# Minibinder variants against a UspA domain-containing protein

The target is a UspA domain-containing protein from Spermatophyta.

Target sequence: MAASSSEKQVVVIGIDDSEQSTYALNWALDNFFPSPIFKLVLIHSRPTATSAVGFAGPAAEVLPIVDSDLRKIGARVLETAKQLCINKSVNDVTAEVVEGDPRNVLCDAVDKYRAAMLVVGSHGYGAIKRAVLGSVSDYCAHHAHCTVMIVKKPKIKH

Starting binder sequence: PRTRRIPIVVPNDRISREELHALLAYAIEISRRNPGIRFSILVYYEEDLDDPGFRARLDAFLRAQ

All structures and binding effects described here are computed predictions, not experimental findings.

## Leu24→Glu

The predicted outcome of Leu24→Glu is a large loss of binding relative to the starting design. In the binder's first helix, Leu24 rests against target Phe32, Phe38 and Met117, whereas glutamate reaches only Phe32. Placing a charge in this hydrophobic patch is probably costly. The starting design remains the current lead.

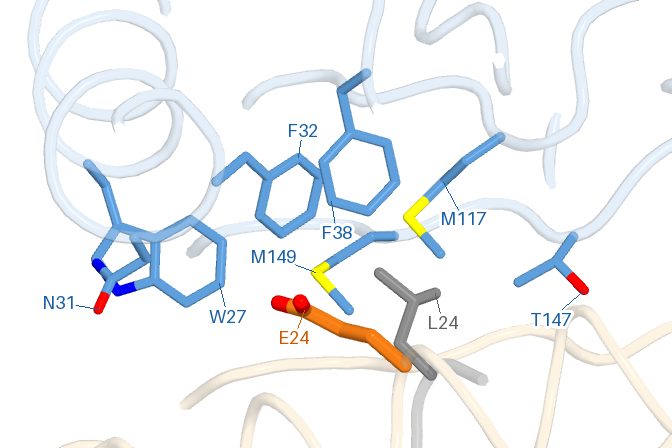
Leu24→Glu, with the old side chain in gray, the new one in orange, and target residues including Phe32, Phe38 and Met117 in blue. Each close-up shows one of several predicted models, with close polar atoms joined by dashes; some don't hold up in repeat predictions, and the text doesn't count them.

## Arg17→Pro

Taken alone, Arg17→Pro is predicted to leave binding about as tight as the current lead's. Arg17, in the first helix, hydrogen-bonds to the backbone of target Asp30. Proline makes no lasting contact, while binder Leu24 picks up target Met149. The hydrogen bond appears dispensable, and the lead is unchanged.

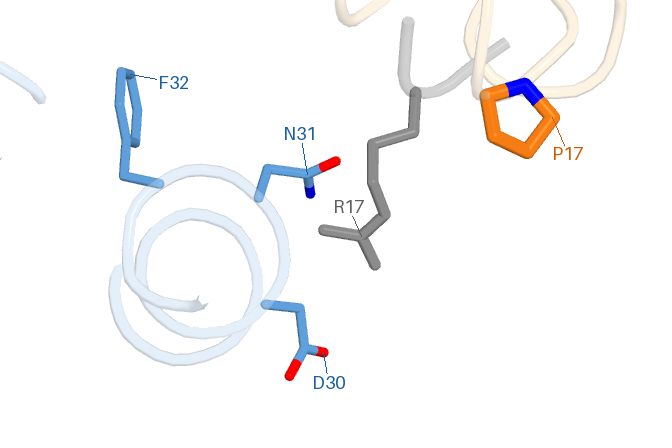
Arg17→Pro beside target Asp30, Asn31 and Phe32.

## Leu20→Ile

The Leu20→Ile variant brings no gain and no loss in modelled binding. Isoleucine preserves this first-helix position's contacts with target Trp27 and Phe32 but gives up Asn31. Binder His21 now leans on that asparagine and Leu24 reaches target Met149, which may compensate. The lead keeps leucine.

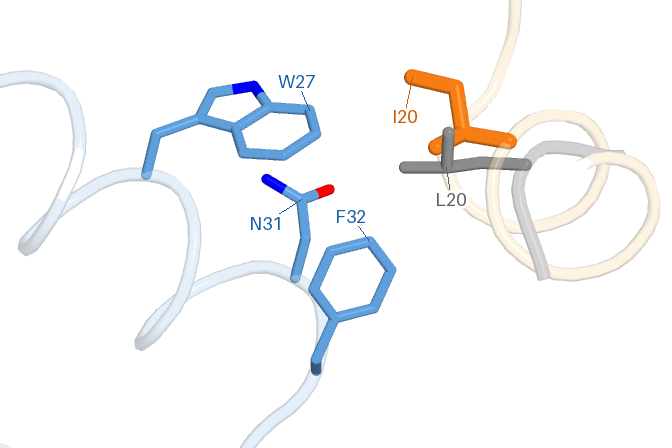
Leu20→Ile with target Trp27, Asn31 and Phe32.

## Ala64→Gly

For Ala64→Gly, we expect stronger binding than the current lead's. Ala64, in the binder's C-terminal loop, only grazes target His142, while glycine hydrogen-bonds to it through the backbone. Glycine's conformational freedom plausibly lets the chain adopt the required geometry. Binder Leu24 also gains contact with target Met149. This variant becomes the current lead.

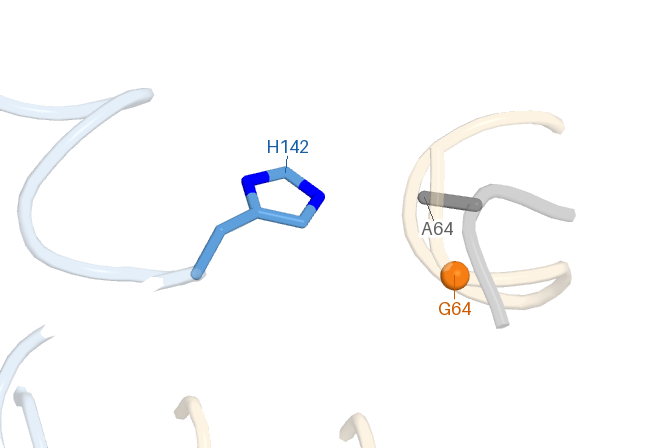
Ala64→Gly next to target His142.

## Val9→Gly

Assessed for binding, the Val9→Gly variant is predicted to hold the target more strongly than the current lead. Neither residue at this position in the binder's first strand touches the target consistently, so the contacts do not explain the gain. Gly9 is carried forward alongside Gly64.

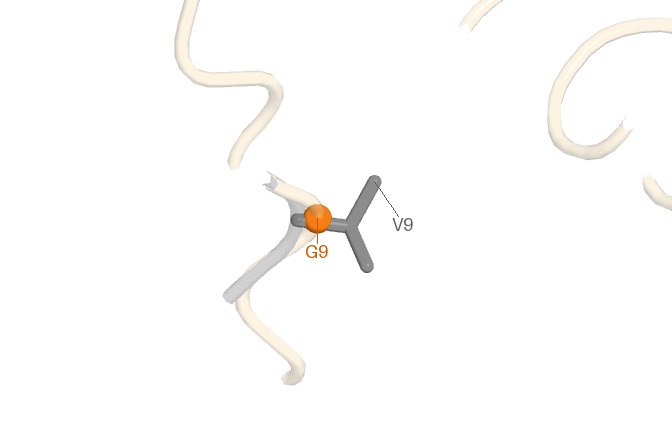
Val9→Gly, with no target residue near enough to be drawn.

## Arg5→Gly

The computed outcome of Arg5→Gly is a loss of binding. From the first strand, Arg5 hydrogen-bonds to the backbone of target Ala141, Ala144 and Cys146 and lies against Ala141 and His142. Glycine offers only a main-chain bond to Ala141.

Binder Arg38 gains bonds to the target backbone nearby, apparently without making up the difference, and the losses elsewhere include the salt bridge from binder Arg57 to target Asp138. Arg5 stays.

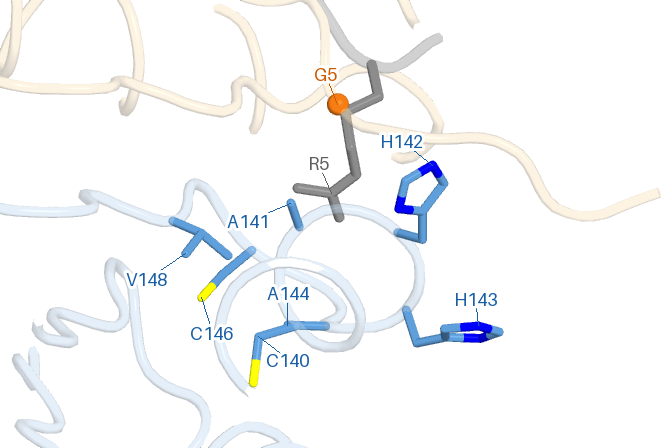
Arg5→Gly with target Ala141, His142, Ala144 and Cys146.

## Arg5→Trp

The Arg5→Trp variant is modelled as binding less tightly than the current lead. Tryptophan spreads over target residues Ala141 through Ala144 and bonds to the His142 backbone, but arginine's hydrogen bonds disappear. Together with the glycine result, this suggests that the site favors a guanidinium group donating to several backbone carbonyls, which bulk cannot replace. Arginine is retained.

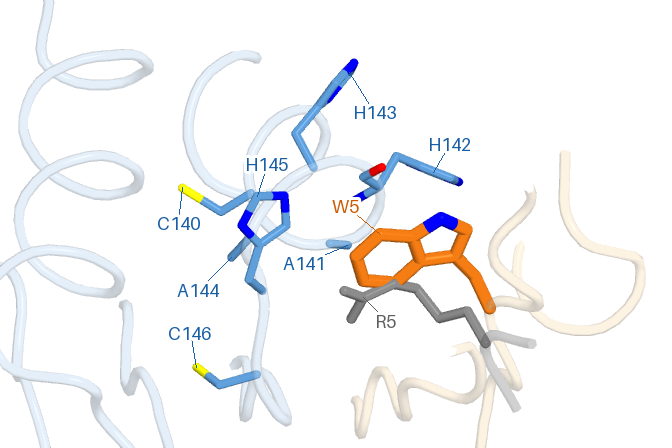
Arg5→Trp alongside the target segment from Cys140 to Cys146.

## Glu47→Ser

With Glu47→Ser, predicted binding neither rises nor falls. Glu47, in the second helix, touches target Lys155 and Ile156 and hydrogen-bonds to their backbone, while serine has no persistent partner. These contacts near the target's C-terminus seem to contribute little. The lead keeps glutamate.

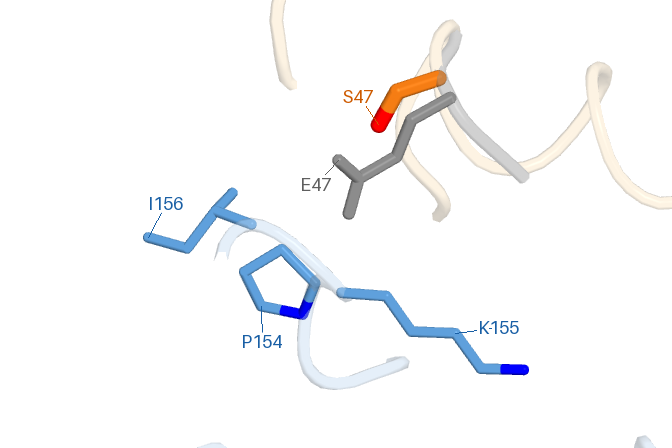
Glu47→Ser near target Pro154, Lys155 and Ile156.

## Leu24→Thr

We expect Leu24→Thr to bind more strongly than the current lead. In that lead, Leu24 contacts target Phe32 and Met149; threonine contacts Phe32 and Met117. A compact, uncharged side chain may fit this patch better than leucine while avoiding the likely burial penalty of glutamate, though the contacts alone do not settle the reason. Thr24 joins Gly9 and Gly64 in the lead.

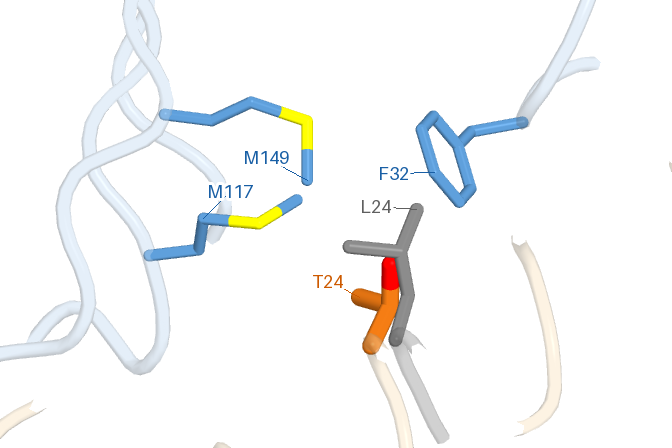
Leu24→Thr among target Phe32, Met117 and Met149.

## Ile28→Ala

When binding is computed for Ile28→Ala, it comes out weaker than the current lead's. Ile28 extends from the first helix to target Phe38 and Ala116. Alanine reaches neither, and binder Thr24 also loses target Met117. A methyl group is probably too small to cover this nonpolar surface, and the mutation is dropped.

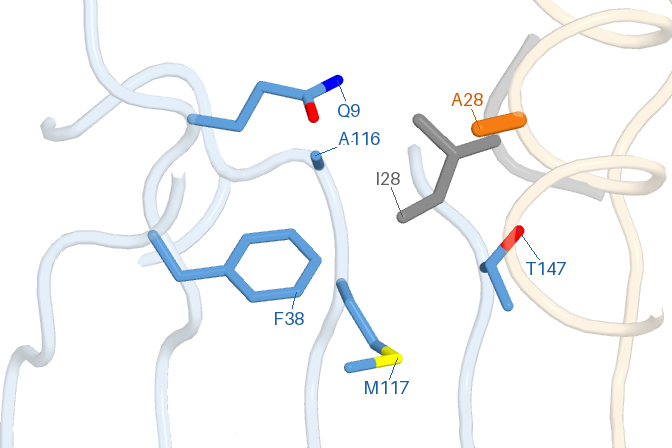
Ile28→Ala facing target Phe38, Ala116 and Met117.

## Tyr45→Ile

The predicted outcome of Tyr45→Ile is essentially no change in binding. Tyr45, in the loop after the second strand, hydrogen-bonds to target Tyr23 and sits against both Tyr23 and Pro154. Isoleucine retains only Pro154, while binder Val43 adds target Val151. The Tyr23 interaction looks nonessential, and the lead stands.

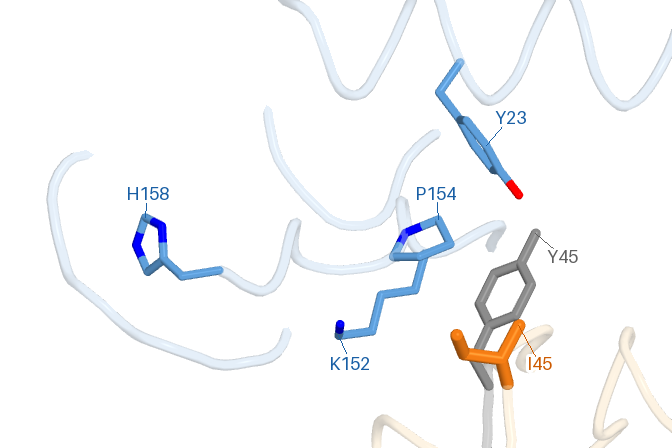
Tyr45→Ile with target Tyr23 and Pro154.

## Ile28→Leu

On its own, Ile28→Leu is expected to give binding about as tight as the current lead's. Leucine maintains the contacts with target Phe38 and Ala116 and adds Thr147, which binder Phe39 also engages. An aliphatic side chain of the same size seems to supply the coverage that alanine lacks. The lead keeps isoleucine.

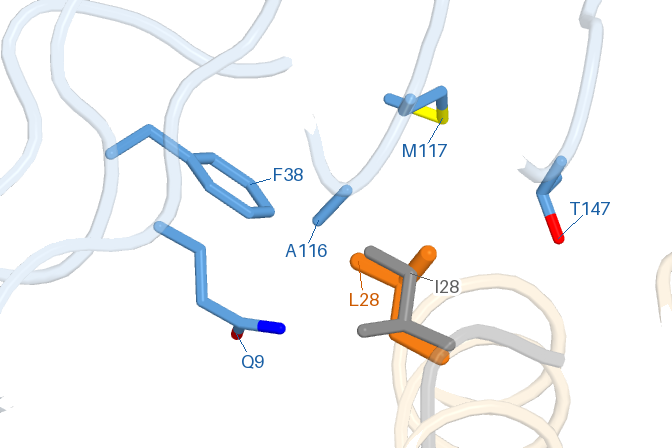
Ile28→Leu against target Phe38, Ala116 and Thr147.

## Asp48→Tyr

The Asp48→Tyr variant is a draw in predicted binding. Asp48, in the second helix, forms a salt bridge with target Lys152. Tyrosine instead lies along target Lys152, Pro154 and Lys155 and bonds to the Lys153 backbone, while binder Asp51 loses its salt bridge to Lys155. Broader packing may offset the lost charge pairs. The mutation is not adopted.

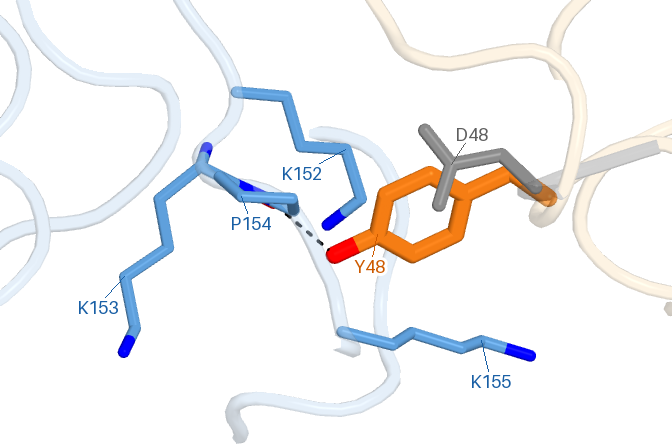
Asp48→Tyr beside target Lys152, Lys153, Pro154 and Lys155.

## Ile41→Leu

For Ile41→Leu, we expect binding on par with the current lead's. Either residue in the second strand forms main-chain hydrogen bonds with target Val148 and Ile150 and rests on Met149. Strand pairing is a backbone interaction, which likely explains why a similar side chain is tolerated. Ile41 stays.

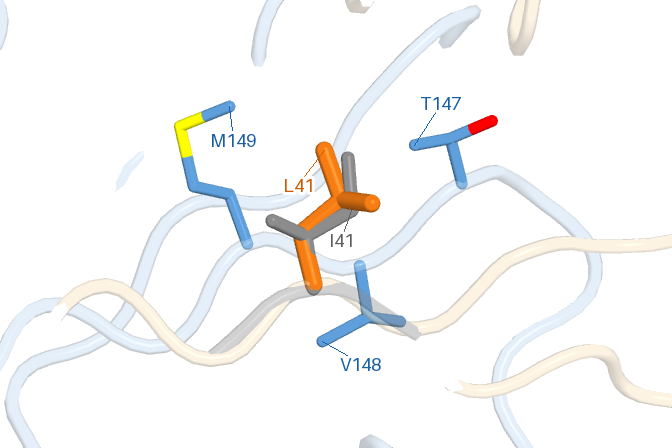
Ile41→Leu along target Thr147, Val148 and Met149.

## Leu42→Met

Judged on modelled binding, Leu42→Met holds the target about as strongly as the current lead. This second-strand side chain switches from target Ile150 to Leu133. One hydrophobic contact replaces another in what appears to be an even trade, and the lead is unchanged.

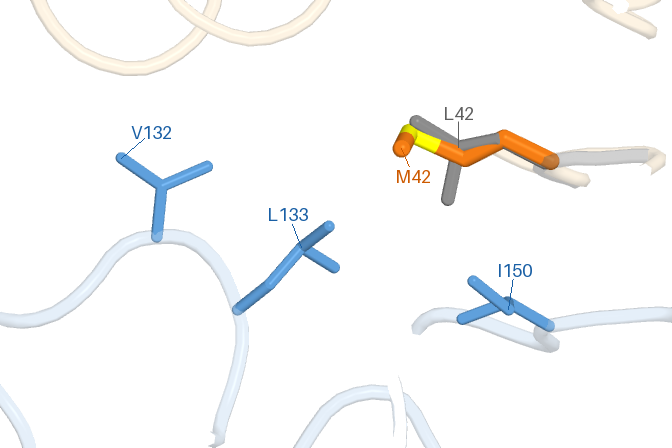
Leu42→Met with target Val132, Leu133 and Ile150.

## Asp51→Trp

The predicted outcome of Asp51→Trp is a large loss of binding. Asp51, in the loop after the second helix, forms a salt bridge with target Lys155; tryptophan finds no stable contact. Elsewhere, binder Tyr45 loses its hydrogen bond to target Tyr23, and binder Asn12 rearranges its bonds around target Tyr23 and Trp27.

Asp48→Tyr loses the same salt bridge without a net penalty, so the damage here may also reflect a wider disturbance caused by the bulky indole. Asp51 is retained.

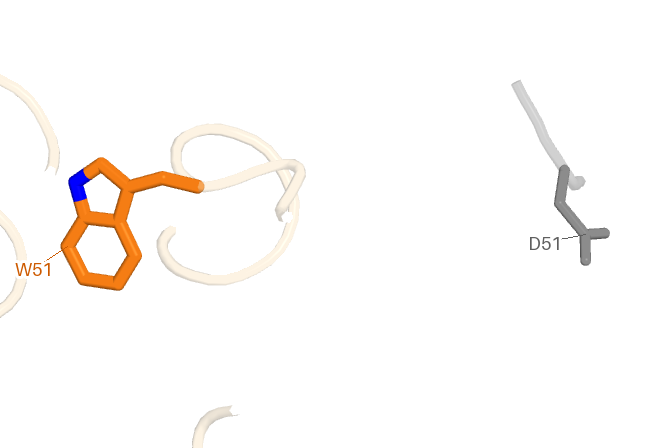
Asp51→Trp, with the old binder laid onto the new pose and no target residue close enough to be drawn.

## Arg57→Tyr

Taken alone, Arg57→Tyr is predicted to match the current lead in binding. Arg57, in the third helix, touches target Val132 and forms a salt bridge with Asp138. Tyrosine keeps Val132, adds Leu133 and hydrogen-bonds to Asp138. Both side chains combine a nonpolar body with a polar tip, which may make them interchangeable here. Arg57 stays.

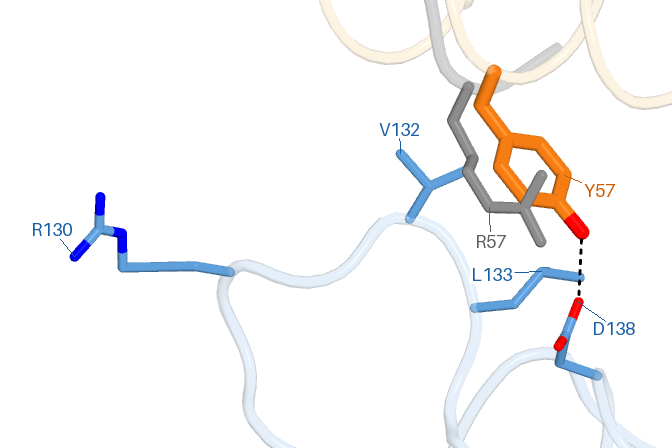
Arg57→Tyr near target Val132, Leu133 and Asp138.

## Ile28→Trp

The Ile28→Trp variant is one to drop, with worse predicted binding. Tryptophan touches target Gln9 and Ala116 but abandons Phe38, and binder Thr24 loses target Met117. Alanine also forfeits Phe38 and Met117, whereas leucine preserves both, suggesting that this site fits a medium-sized hydrophobic residue.

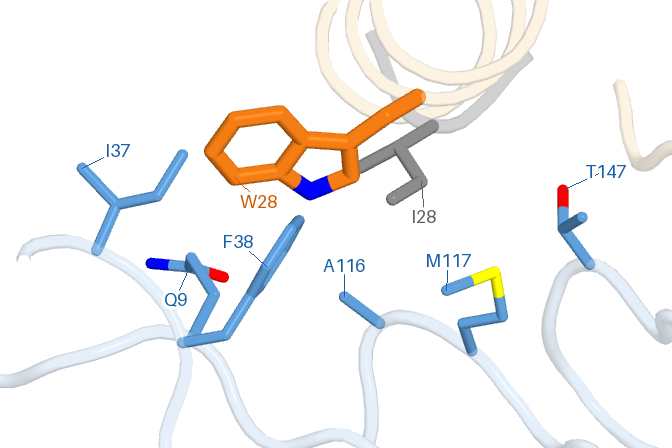
Ile28→Trp among target Gln9, Phe38, Ala116 and Met117.

## Tyr45→Phe

For Tyr45→Phe, we expect binding level with the current lead's. The ring still meets target Tyr23 and Pro154, but removing the hydroxyl removes the hydrogen bond to Tyr23. As with isoleucine, that bond appears optional, and contact with Pro154 is the shared feature. The lead keeps tyrosine.

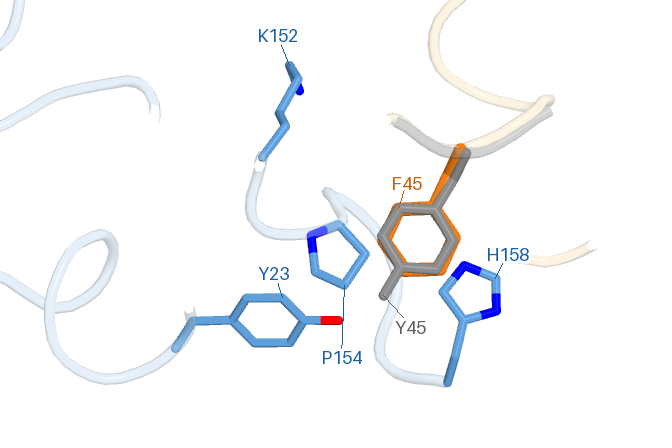
Tyr45→Phe beside target Tyr23 and Pro154.

## Val9→Gly + Leu24→Thr + Ala64→Gly

The best design overall carries Val9→Gly + Leu24→Thr + Ala64→Gly. It is predicted to bind far better than the starting design, and its interface is modelled with confidence.

Final binder sequence: PRTRRIPIGVPNDRISREELHALTAYAIEISRRNPGIRFSILVYYEEDLDDPGFRARLDAFLRGQ

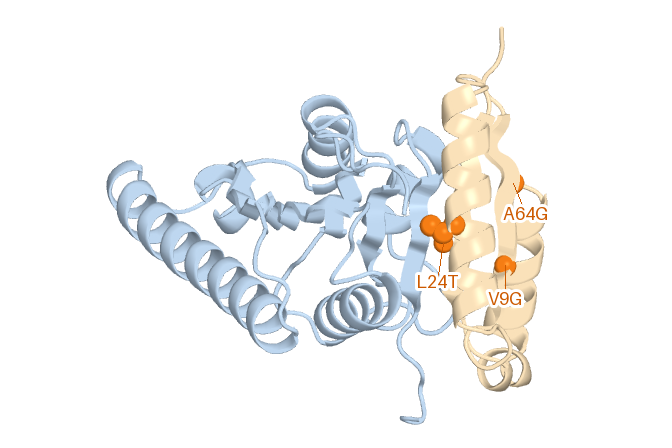
The final complex, with the target in pale blue, the binder in pale orange, and side chains that differ from the start as orange spheres.

## What this target wants from a binder

The predictions favor a binder strand that pairs with the target's backbone, with binder Phe39, Ile41 and Val43 running along target Val148, Ile150 and Lys152. Similar hydrophobic residues are tolerated at binder positions 41 and 42.

Beside that strand, the binder's first helix covers target Trp27, Phe32, Phe38 and Met117. The preferred residues are leucine or isoleucine at positions 20 and 28, and the compact, uncharged threonine at 24. Elsewhere on the binder, the predictions favor arginine at 5 to bond with the target backbone, aspartate at 51 opposite target Lys155, and glycine at 9 and 64. Positions 17, 45, 47, 48 and 57 accept the substitutions tried without clear benefit.

The changes to avoid are a negative charge at 24, a very small or very bulky residue at 28, removal of the Arg5 guanidinium group, and tryptophan at 51. Of these, Glu24 and Trp51 carry the largest predicted costs.